The target was a type III secretion protein from Enterobacterales, possibly a single domain of it.

Target sequence: MMTNFPDAVQQLFRRLSLEEPKDNSGLVSLKVGEQGIHITEYPKNKILMFCHIDQAKIDGIPVLFQQNMFSEISLKPILAQEDVNHDWVLWNRQDLNKSSVESLYQQLELLSYSSDQILSGDVTAGKKIPSQGMTMSTRHWYQS

Starting antibody Fv, with VH and VL each numbered sequentially: VH: QITLKESGPTLVKPTQTLTLTCTVSGFSLTSYDVHWIRQPPGKALEWLGVIYLDGDKDYNAAFMSRLTITKDNSKNQVVLTMNNMDPVDTATYYCARDTGFRFVFVYWGQGTLVTVSS VL: DIQMTQSPSSLSASVGDRVTITCKASQDIKKYLAWYQQKPGKAPKLLIYDATNRVTGVPDRFSGSGYGTDFTFTISSLQPEDIATYFCQQGFSAPFTFGQGTKLEIK

Modelled complex:
């Protein structure tokens, strides 16, 4: 059971076989390939994960609308645009005090998987998001 | 078009309660935080507090005992209530929206000058 | 509370000059420093966020640098429309606090 944000980060990094970051207050980052994923607590008692989607790689507006359609997947990432730079951001969020190491891992994996599907132009795969514990065989997490 | 606009009385007597309403347009109060910030004439901006997208709140401890922030998501209104006004509370009052997890104020209302005087 | 100390308090410069304003935080705020421009009778306008990043549409002559406690805002070539008061603001920890401002005048 998670009690605070640093504890959540510590347990998630251990699950990923990564060294715990030296400063895990505020915002924590990690990578797979060239994809950066950021983790923070926002609002209070919520774990927010997000990544940027390169605007040059987005293939049309219909793909963007399909990403935000209704889903039974509770951690399905949402696509939004930042105010200050107009970059596209993909994010998901769960309750900190109801989270577990595995639900945090699922949140992270689903975010990464959904980012890949948006960049490939196949957001309909979001309706078939892999079940808990399914890994992308090429995903190798590392600290950024 | 994202807008915020402060409304309420411009003159308040000492000890009275100030009530200001921020009316927002172009975004949902269930998706963004709204802050209250004031600026006494010729002085620095002072952050008063925030109401978050989920209805939780944080107040500046210096004002916490007399400050209440509420909202009505369906009316697009955020309300500041400040009790026991004093002449030192004379300021331009702004509502402002941040960007989510970044606490930078990207959209501001035009501000309303509130004078506290007998 | 994190105190933001800004200098100078006022500055007079000519069109084309390089202008530098500094801001010091009383404790480590990492990159969470913003710069605003405020013209008389108007609300502040956000120019720089995360210490170094320009908001989209802000001219290239405006820049910021720094990390931790010491931050610098620079106008590389002052223009007549840059007459304003400039502030820093920390967004690291509530209560979010502002510098007292630097009033910039053109001689």
């Amino acid at each position: 059971m998670m009690t605070n944000f640093p504890d959540a980060v510590q347990q998630l990094f251990r699950r990923l076989s990564l060294e715990e970051p030296k400063d895990n207050s505020g915002l924590v980052s990690l990578k797979v390939g060239e994809q950066g994923i950021h983790i923070t607590e926002y609002p209070k008692n919520k774990i927010l994960m997000f990544c940027h989607i390169d605007q040059a790689k987005i293939d049309g507006i219909p793909v963007l609308f399909q990403q935000n359609m209704f889903s039974e997947i509770s951690l399905k990432p949402i696509l939004a645009q930042e105010d200050v730079n107009h970059d596209w951001v993909l994010w998901n969020r769960q309750d900190l005090n109801k989270s577990s190491v595995e639900s945090l891992y699922q949140q992270l994996e689903l975010l990464s998987y959904s980012s890949d599907q948006i960049l490939s132009g196949d957001v309909t795969a979001g309706k078939k998001i892999p079940s808990q514990g399914m890994t992308m065989s090429t995903r190798h997490w590392y600290q950024s | 078009q994202i807008t915020l606009k402060e409304s309420g009385p411009t003159l308040v007597k000492p000890t009275q309660t100030l009530t200001l309403t921020c009316t927002v347009s172009g975004f949902s109060l269930t998706s963004y935080d709204v802050h209250w910030i004031r600026q006494p004439p010729g002085k620095a901006l002072e952050w008063l507090g925030v109401i978050y997208l989920d209805g939780d709140k944080d107040y500046n401890a210096a004002f916490m005992s007399r400050l209440t922030i509420t909202k009505d998501n369906s009316k697009n209104q955020v309300v500041l209530t400040m009790n026991n006004m004093d002449p030192v509370d004379t300021a331009t009052y702004y509502c402002a929206r941040d960007t989510g997890f970044r606490f930078v104020f990207v959209y501001w209302g035009q501000g309303t000058l509130v004078t506290v005087s007998s | 509370d994190i105190q933001m100390t800004q200098s100078p308090s006022s500055l007079s410069a000519s069109v084309g000059d390089r202008v530098t304003i500094t801001c010091k935080a009383s404790q480590d705020i990492k990159k969470y420093l913003a710069w605003y421009q405020q013209k008389p009778g108007k609300a502040p306008k956000l120019l720089i966020y995360d210490a170094t990043n320009r908001v989209t549409g802000v001219p290239d002559r405006f820049s910021g640098s720094g990390y931790g406690t010491d931050f610098t805002f620079t106008i590389s070539s002052l223009q007549p429309e840059d007459i304003a008061t400039y502030f820093c603001q920390q967004g690291f920890s509530a209560p979010f606090t502002f510098g007292q401002g630097t009033k910039l005048e053109i001689k």

Nothing was measured in the laboratory: every structure was predicted, and each effect was judged by computation from the modelled interface.

The first step swapped G to A at VH position 100, in CDR-H3, where the glycine backbone formed a hydrogen bond to target Y42. The swap was predicted to be harmless but brought no gain, so the starting design remained the template, the best design so far on which each swap was made. The alanine rested against target Y42 without the hydrogen bond, suggesting that a small nonpolar contact had roughly made up for a polar one.

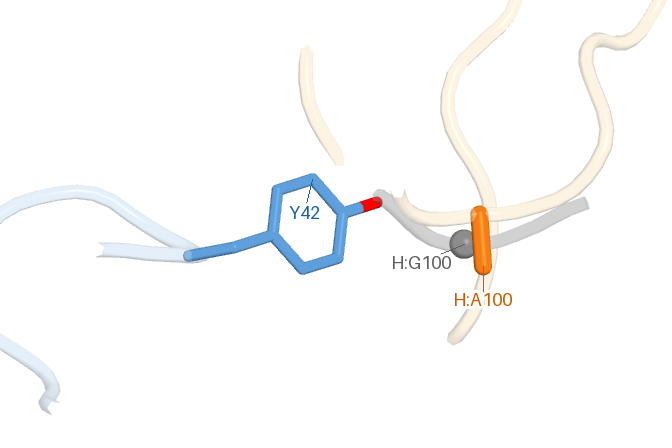
G to A at VH position 100 beside target Y42, with the old residue in gray, the new side chain in orange and the target in blue. The close-ups each come from a single predicted structure, whose polar contacts are dashed; the description keeps to bonds found in a majority of the models.

Step 2 changed F to P at VH position 101, whose ring lay against target L48 and F50. This too was predicted to be harmless, and the template kept its phenylalanine. Proline retained the contact with target L48 and touched Y42 in place of F50. A compact nonpolar ring apparently served this hydrophobic patch about as well as an aromatic one.

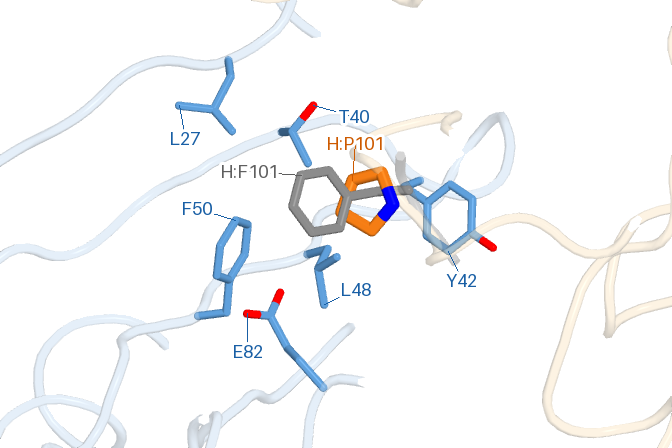
F to P at VH position 101, with target L27, T40, Y42, L48, F50 and E82.

In CDR-H1, step 3 swapped D to Y at VH position 33. The aspartate sat against target Y42 and formed a hydrogen bond to it. The prediction was that the swap would be very harmful, and it was dropped. The variant could not be placed reliably on the target, so its contacts were unknown. A bulky ring may have crowded a site suited to a short acidic side chain.

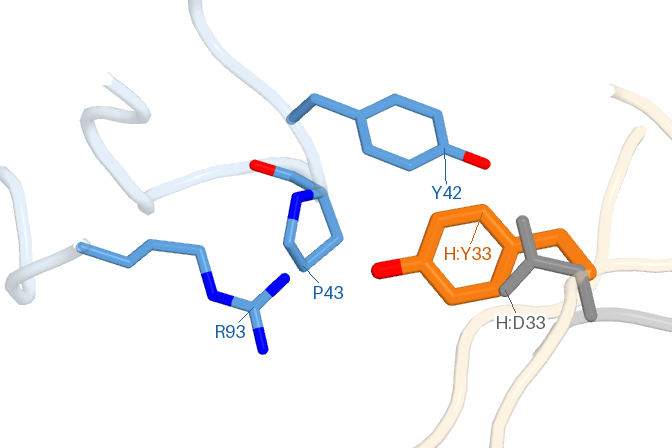
D to Y at VH position 33, near target Y42, P43 and R93.

Step 4 changed R to L at VH position 102, a CDR-H3 residue that formed a salt bridge with target E82. Leucine was predicted to be strongly harmful, and arginine stayed. No dependable structure of the complex emerged. The likely cost was the charge pair, since leucine has neither the positive charge nor the reach to engage a glutamate.

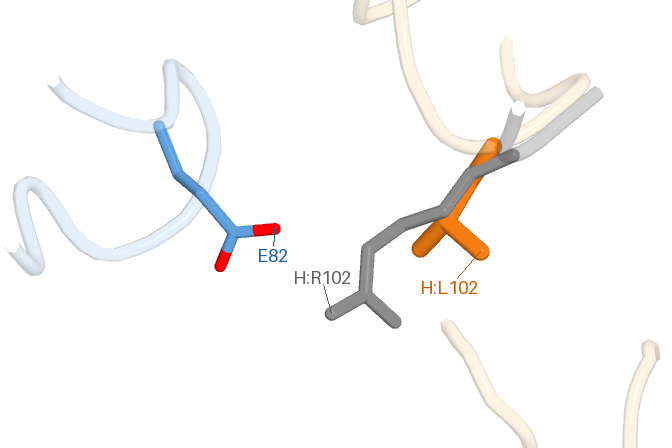
R to L at VH position 102, overlaid on the template's pose beside target E82.

The swap in step 5 was D to S at VH position 58, in CDR-H2, where the aspartate had no consistent partner on the target. It was predicted to be harmful and was not kept. The variant's position on the target was uncertain, and the contacts did not explain the loss.

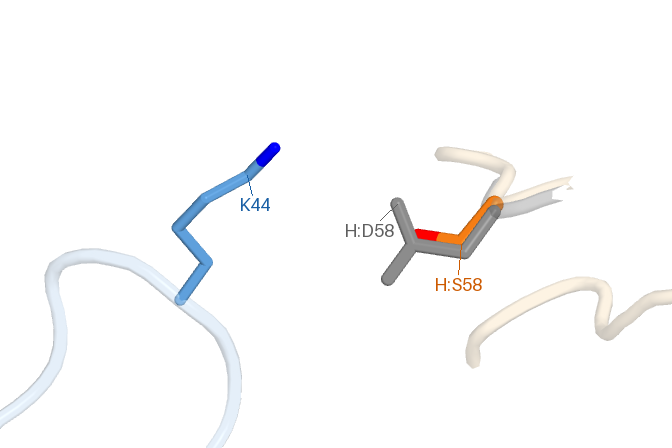
D to S at VH position 58, overlaid on the template's pose with target K44.

Step 6 swapped Y to F at VL position 49, a framework residue that leaned on target V84 and formed a hydrogen bond to target N85. Removing the hydroxyl was predicted to be harmless, with no advantage, and the template was unchanged. Phenylalanine touched both target residues, and the antibody shifted. VH D33 left target Y42 for a salt bridge with target R93, the VH T30 backbone formed a hydrogen bond to target K76, and VH Y52 met target K46, while VH L53 lost target P43. These gains and losses seemed to balance.

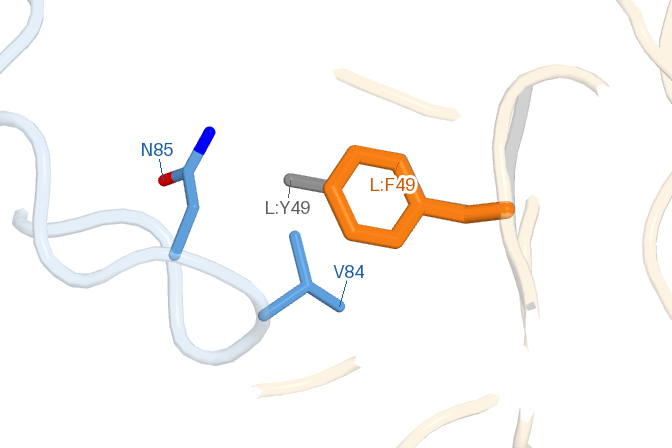
Y to F at VL position 49 beside target V84 and N85, with the template overlaid on the variant's pose.

At the base of CDR-H3, step 7 changed R to W at VH position 97, which had a salt bridge with target D83. Predicted to be very harmful, the swap was discarded. It gave no trustworthy arrangement of the complex. Tryptophan could not supply the positive charge that complemented the target aspartate, and its bulk may have added to the problem.

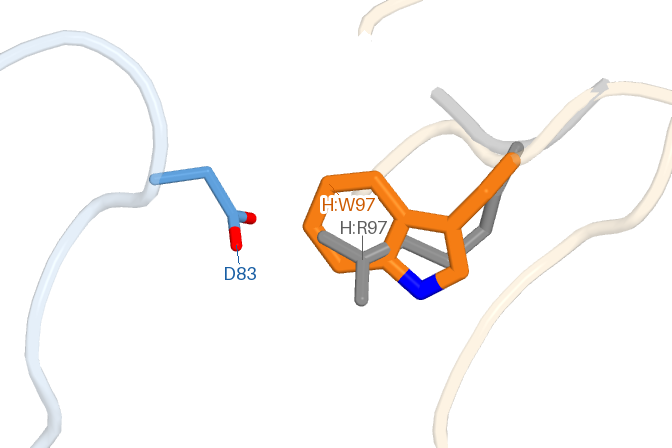
R to W at VH position 97, overlaid on the template's pose beside target D83.

Step 8 swapped S to D at VH position 31, in CDR-H1, where the serine made no lasting contact with the target. This swap was predicted to be helpful, and the variant became the template. The aspartate had no regular partner either, so direct contacts did not account for the gain. A longer-range attraction to basic target residues was one possibility.

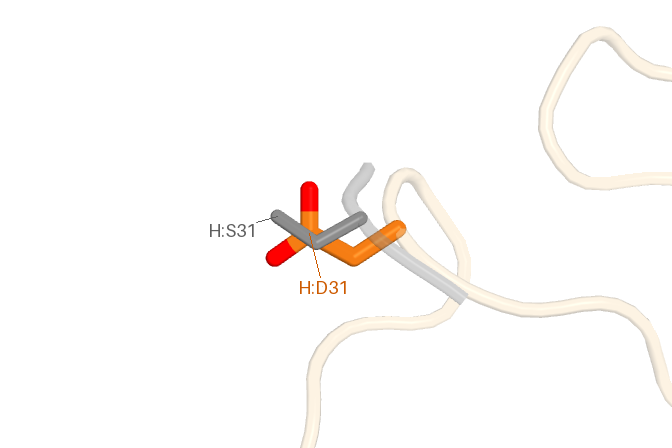
S to D at VH position 31, with no target residue near enough to be drawn.

Step 9 changed D to W at VH position 33, where the aspartate still touched target Y42 and formed a hydrogen bond to it. Tryptophan was predicted to be very harmful relative to the new template and was rejected. As with tyrosine, the complex could not be modelled with confidence. Both aromatics added bulk and removed a charge, so either effect could have been responsible.

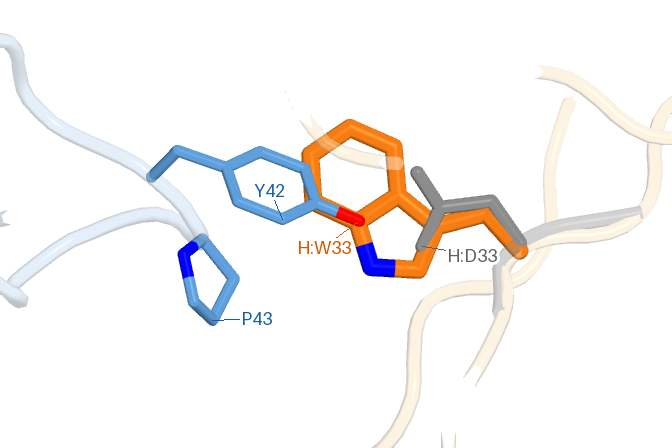
D to W at VH position 33, overlaid on the template's pose with target Y42 and P43.

In step 10 the swap was R to S at VH position 97, the salt-bridge partner of target D83. A strongly harmful effect was predicted, and the template kept arginine. The variant's contacts were again unresolved. Because a small polar residue and a large aromatic one had both fared badly, loss of the arginine and its charge pair was a likelier explanation than crowding alone.

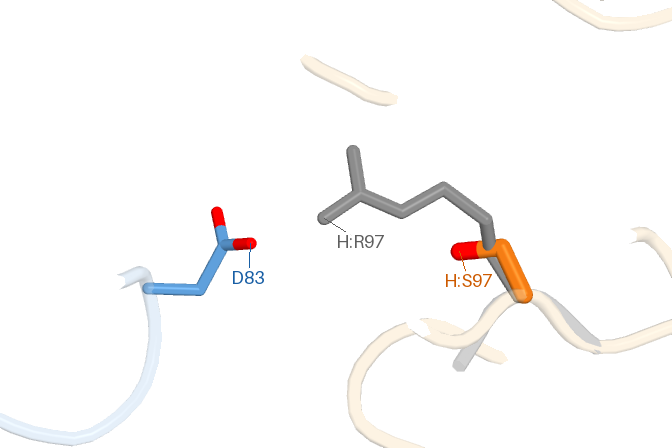
R to S at VH position 97, overlaid on the template's pose beside target D83.

Step 11 swapped T to N at VL position 56, in CDR-L2. The threonine shared a backbone-to-backbone hydrogen bond with target V84, made further hydrogen bonds to the backbone of target V84 and N85, and lay against target H86. The change was predicted to be harmful and was left out. Asparagine kept the backbone pairing and the contact with target H86, to which it added a hydrogen bond, but it lost the other bonds to the target backbone. Elsewhere, VL V55 lost target V84, VH Y52 replaced VH D54 against target P43, and VH F101 gained contact with target L48. The shorter threonine probably held its hydroxyl at a better distance for gripping this target loop.

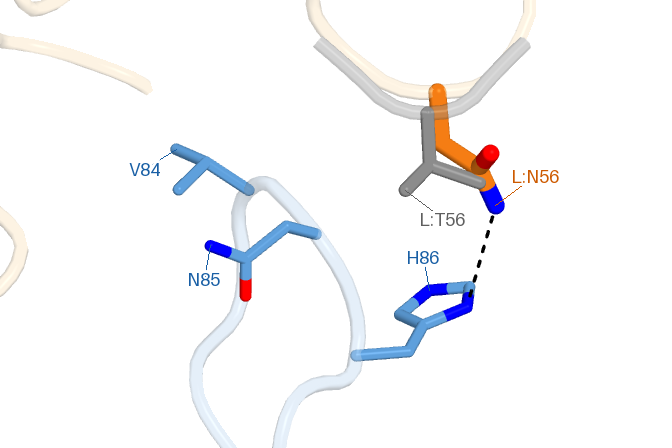
T to N at VL position 56, with target V84, N85 and H86.

Step 12 changed F to P at VH position 103, in CDR-H3, where the phenylalanine rested on target Y42. Proline was predicted to be very helpful and joined VH D31 in the template. It fitted against both Y42 and P43 of the target, and the antibody settled into a different position. VH D33 exchanged its contacts with target Y42 for a salt bridge to target R93, and VH L53 also left that tyrosine. Target K76 gained a hydrogen bond with the VH T30 backbone and a salt bridge with VH D31.

The smaller, more rigid residue may have shaped the loop so that CDR-H1 could reach these basic residues. Similar contacts by VH T30 and D33 had brought no net gain in step 6, which suggested that proline's own fit or the VH D31 salt bridge also mattered.

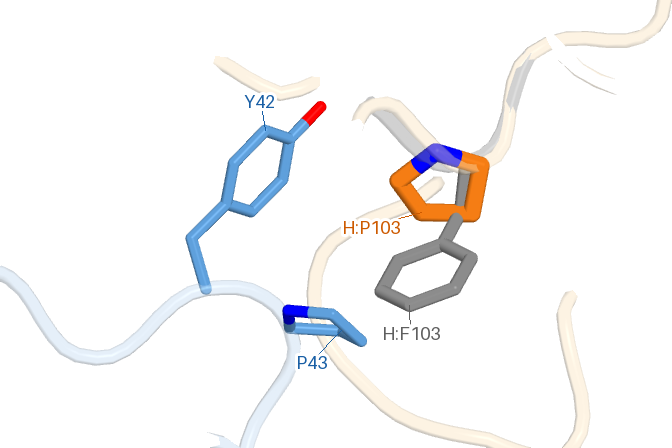
F to P at VH position 103 beside target Y42 and P43, with the previous template overlaid on the variant's pose.

In CDR-L3, step 13 swapped G to A at VL position 91, which only grazed target Y42 and P43. The added methyl group was predicted to be helpful and was carried forward. Alanine's own contact with those residues remained marginal, although VH V106 came to rest against target D83. The benefit was probably indirect, perhaps through a stiffer CDR-L3 or better support for the neighboring CDR-H3.

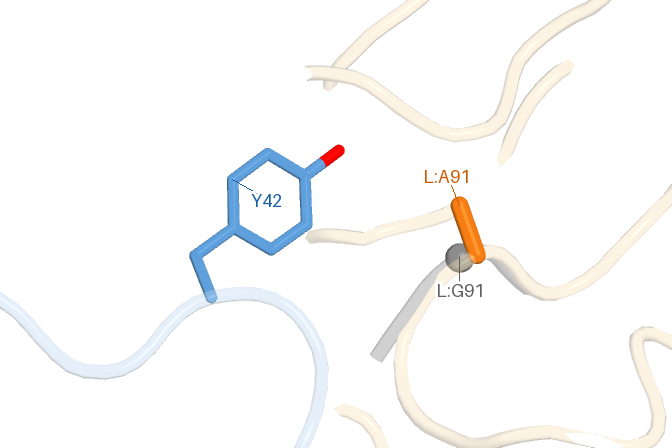
G to A at VL position 91, near target Y42.

Step 14 changed V to F at VL position 55, a CDR-L2 residue in nonpolar contact with target V84. The larger side chain was predicted to be very harmful, so valine was retained. No reliable placement of the antibody was obtained. As both residues are hydrophobic, size and shape were the likely cause, with the ring perhaps pushing CDR-L2 away from the target loop.

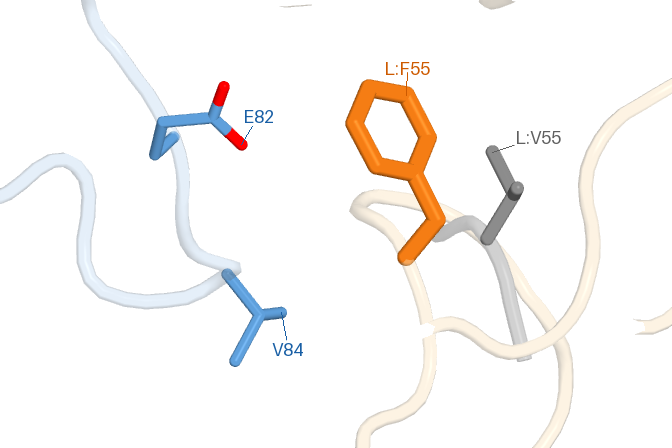
V to F at VL position 55, with target E82 and V84.

The best design of the series was the template from step 13, which combined S to D at VH position 31, F to P at VH position 103 and G to A at VL position 91. It ranked far above the starting design, and its interface was predicted with confidence.

Final sequence: VH: QITLKESGPTLVKPTQTLTLTCTVSGFSLTDYDVHWIRQPPGKALEWLGVIYLDGDKDYNAAFMSRLTITKDNSKNQVVLTMNNMDPVDTATYYCARDTGFRPVFVYWGQGTLVTVSS VL: DIQMTQSPSSLSASVGDRVTITCKASQDIKKYLAWYQQKPGKAPKLLIYDATNRVTGVPDRFSGSGYGTDFTFTISSLQPEDIATYFCQQAFSAPFTFGQGTKLEIK

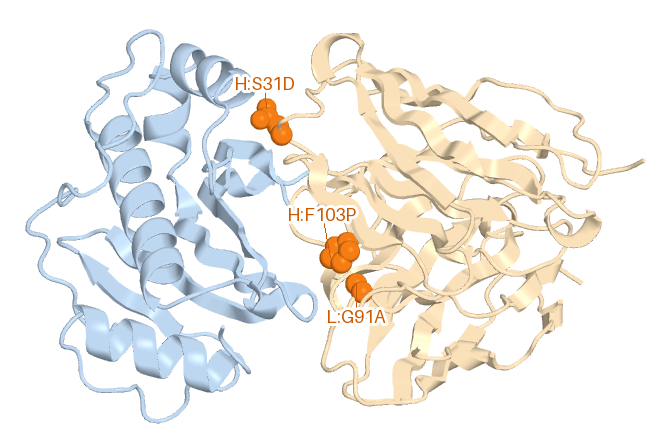
The whole final complex, with the target in pale blue, the antibody in pale orange and the side chains that differ from the start as orange spheres.

Overall, the predictions favored a binder that matched two oppositely charged areas of the target. Arginines at VH positions 97 and 102 paired with target D83 and E82, while aspartates at VH positions 31 and 33 paired with target K76 and R93. Nonpolar CDR-H3 residues completed this core: proline at VH position 103 fitted target Y42 and P43, and VH F101 covered target L48, V89 and W91, although proline had been tolerated there in the starting design. The target loop from V84 to H86 was best served by an aromatic ring at VL position 49, a compact valine at VL position 55 and a hydrogen-bonding threonine at VL position 56. Alanine at VL position 91 and aspartate at VH position 58 were preferred despite little or no direct contact. The predictions argued against replacing either arginine with a neutral residue, placing large aromatics at VH position 33 or VL position 55, and giving up the hydrogen bonds from VL T56 to the target backbone.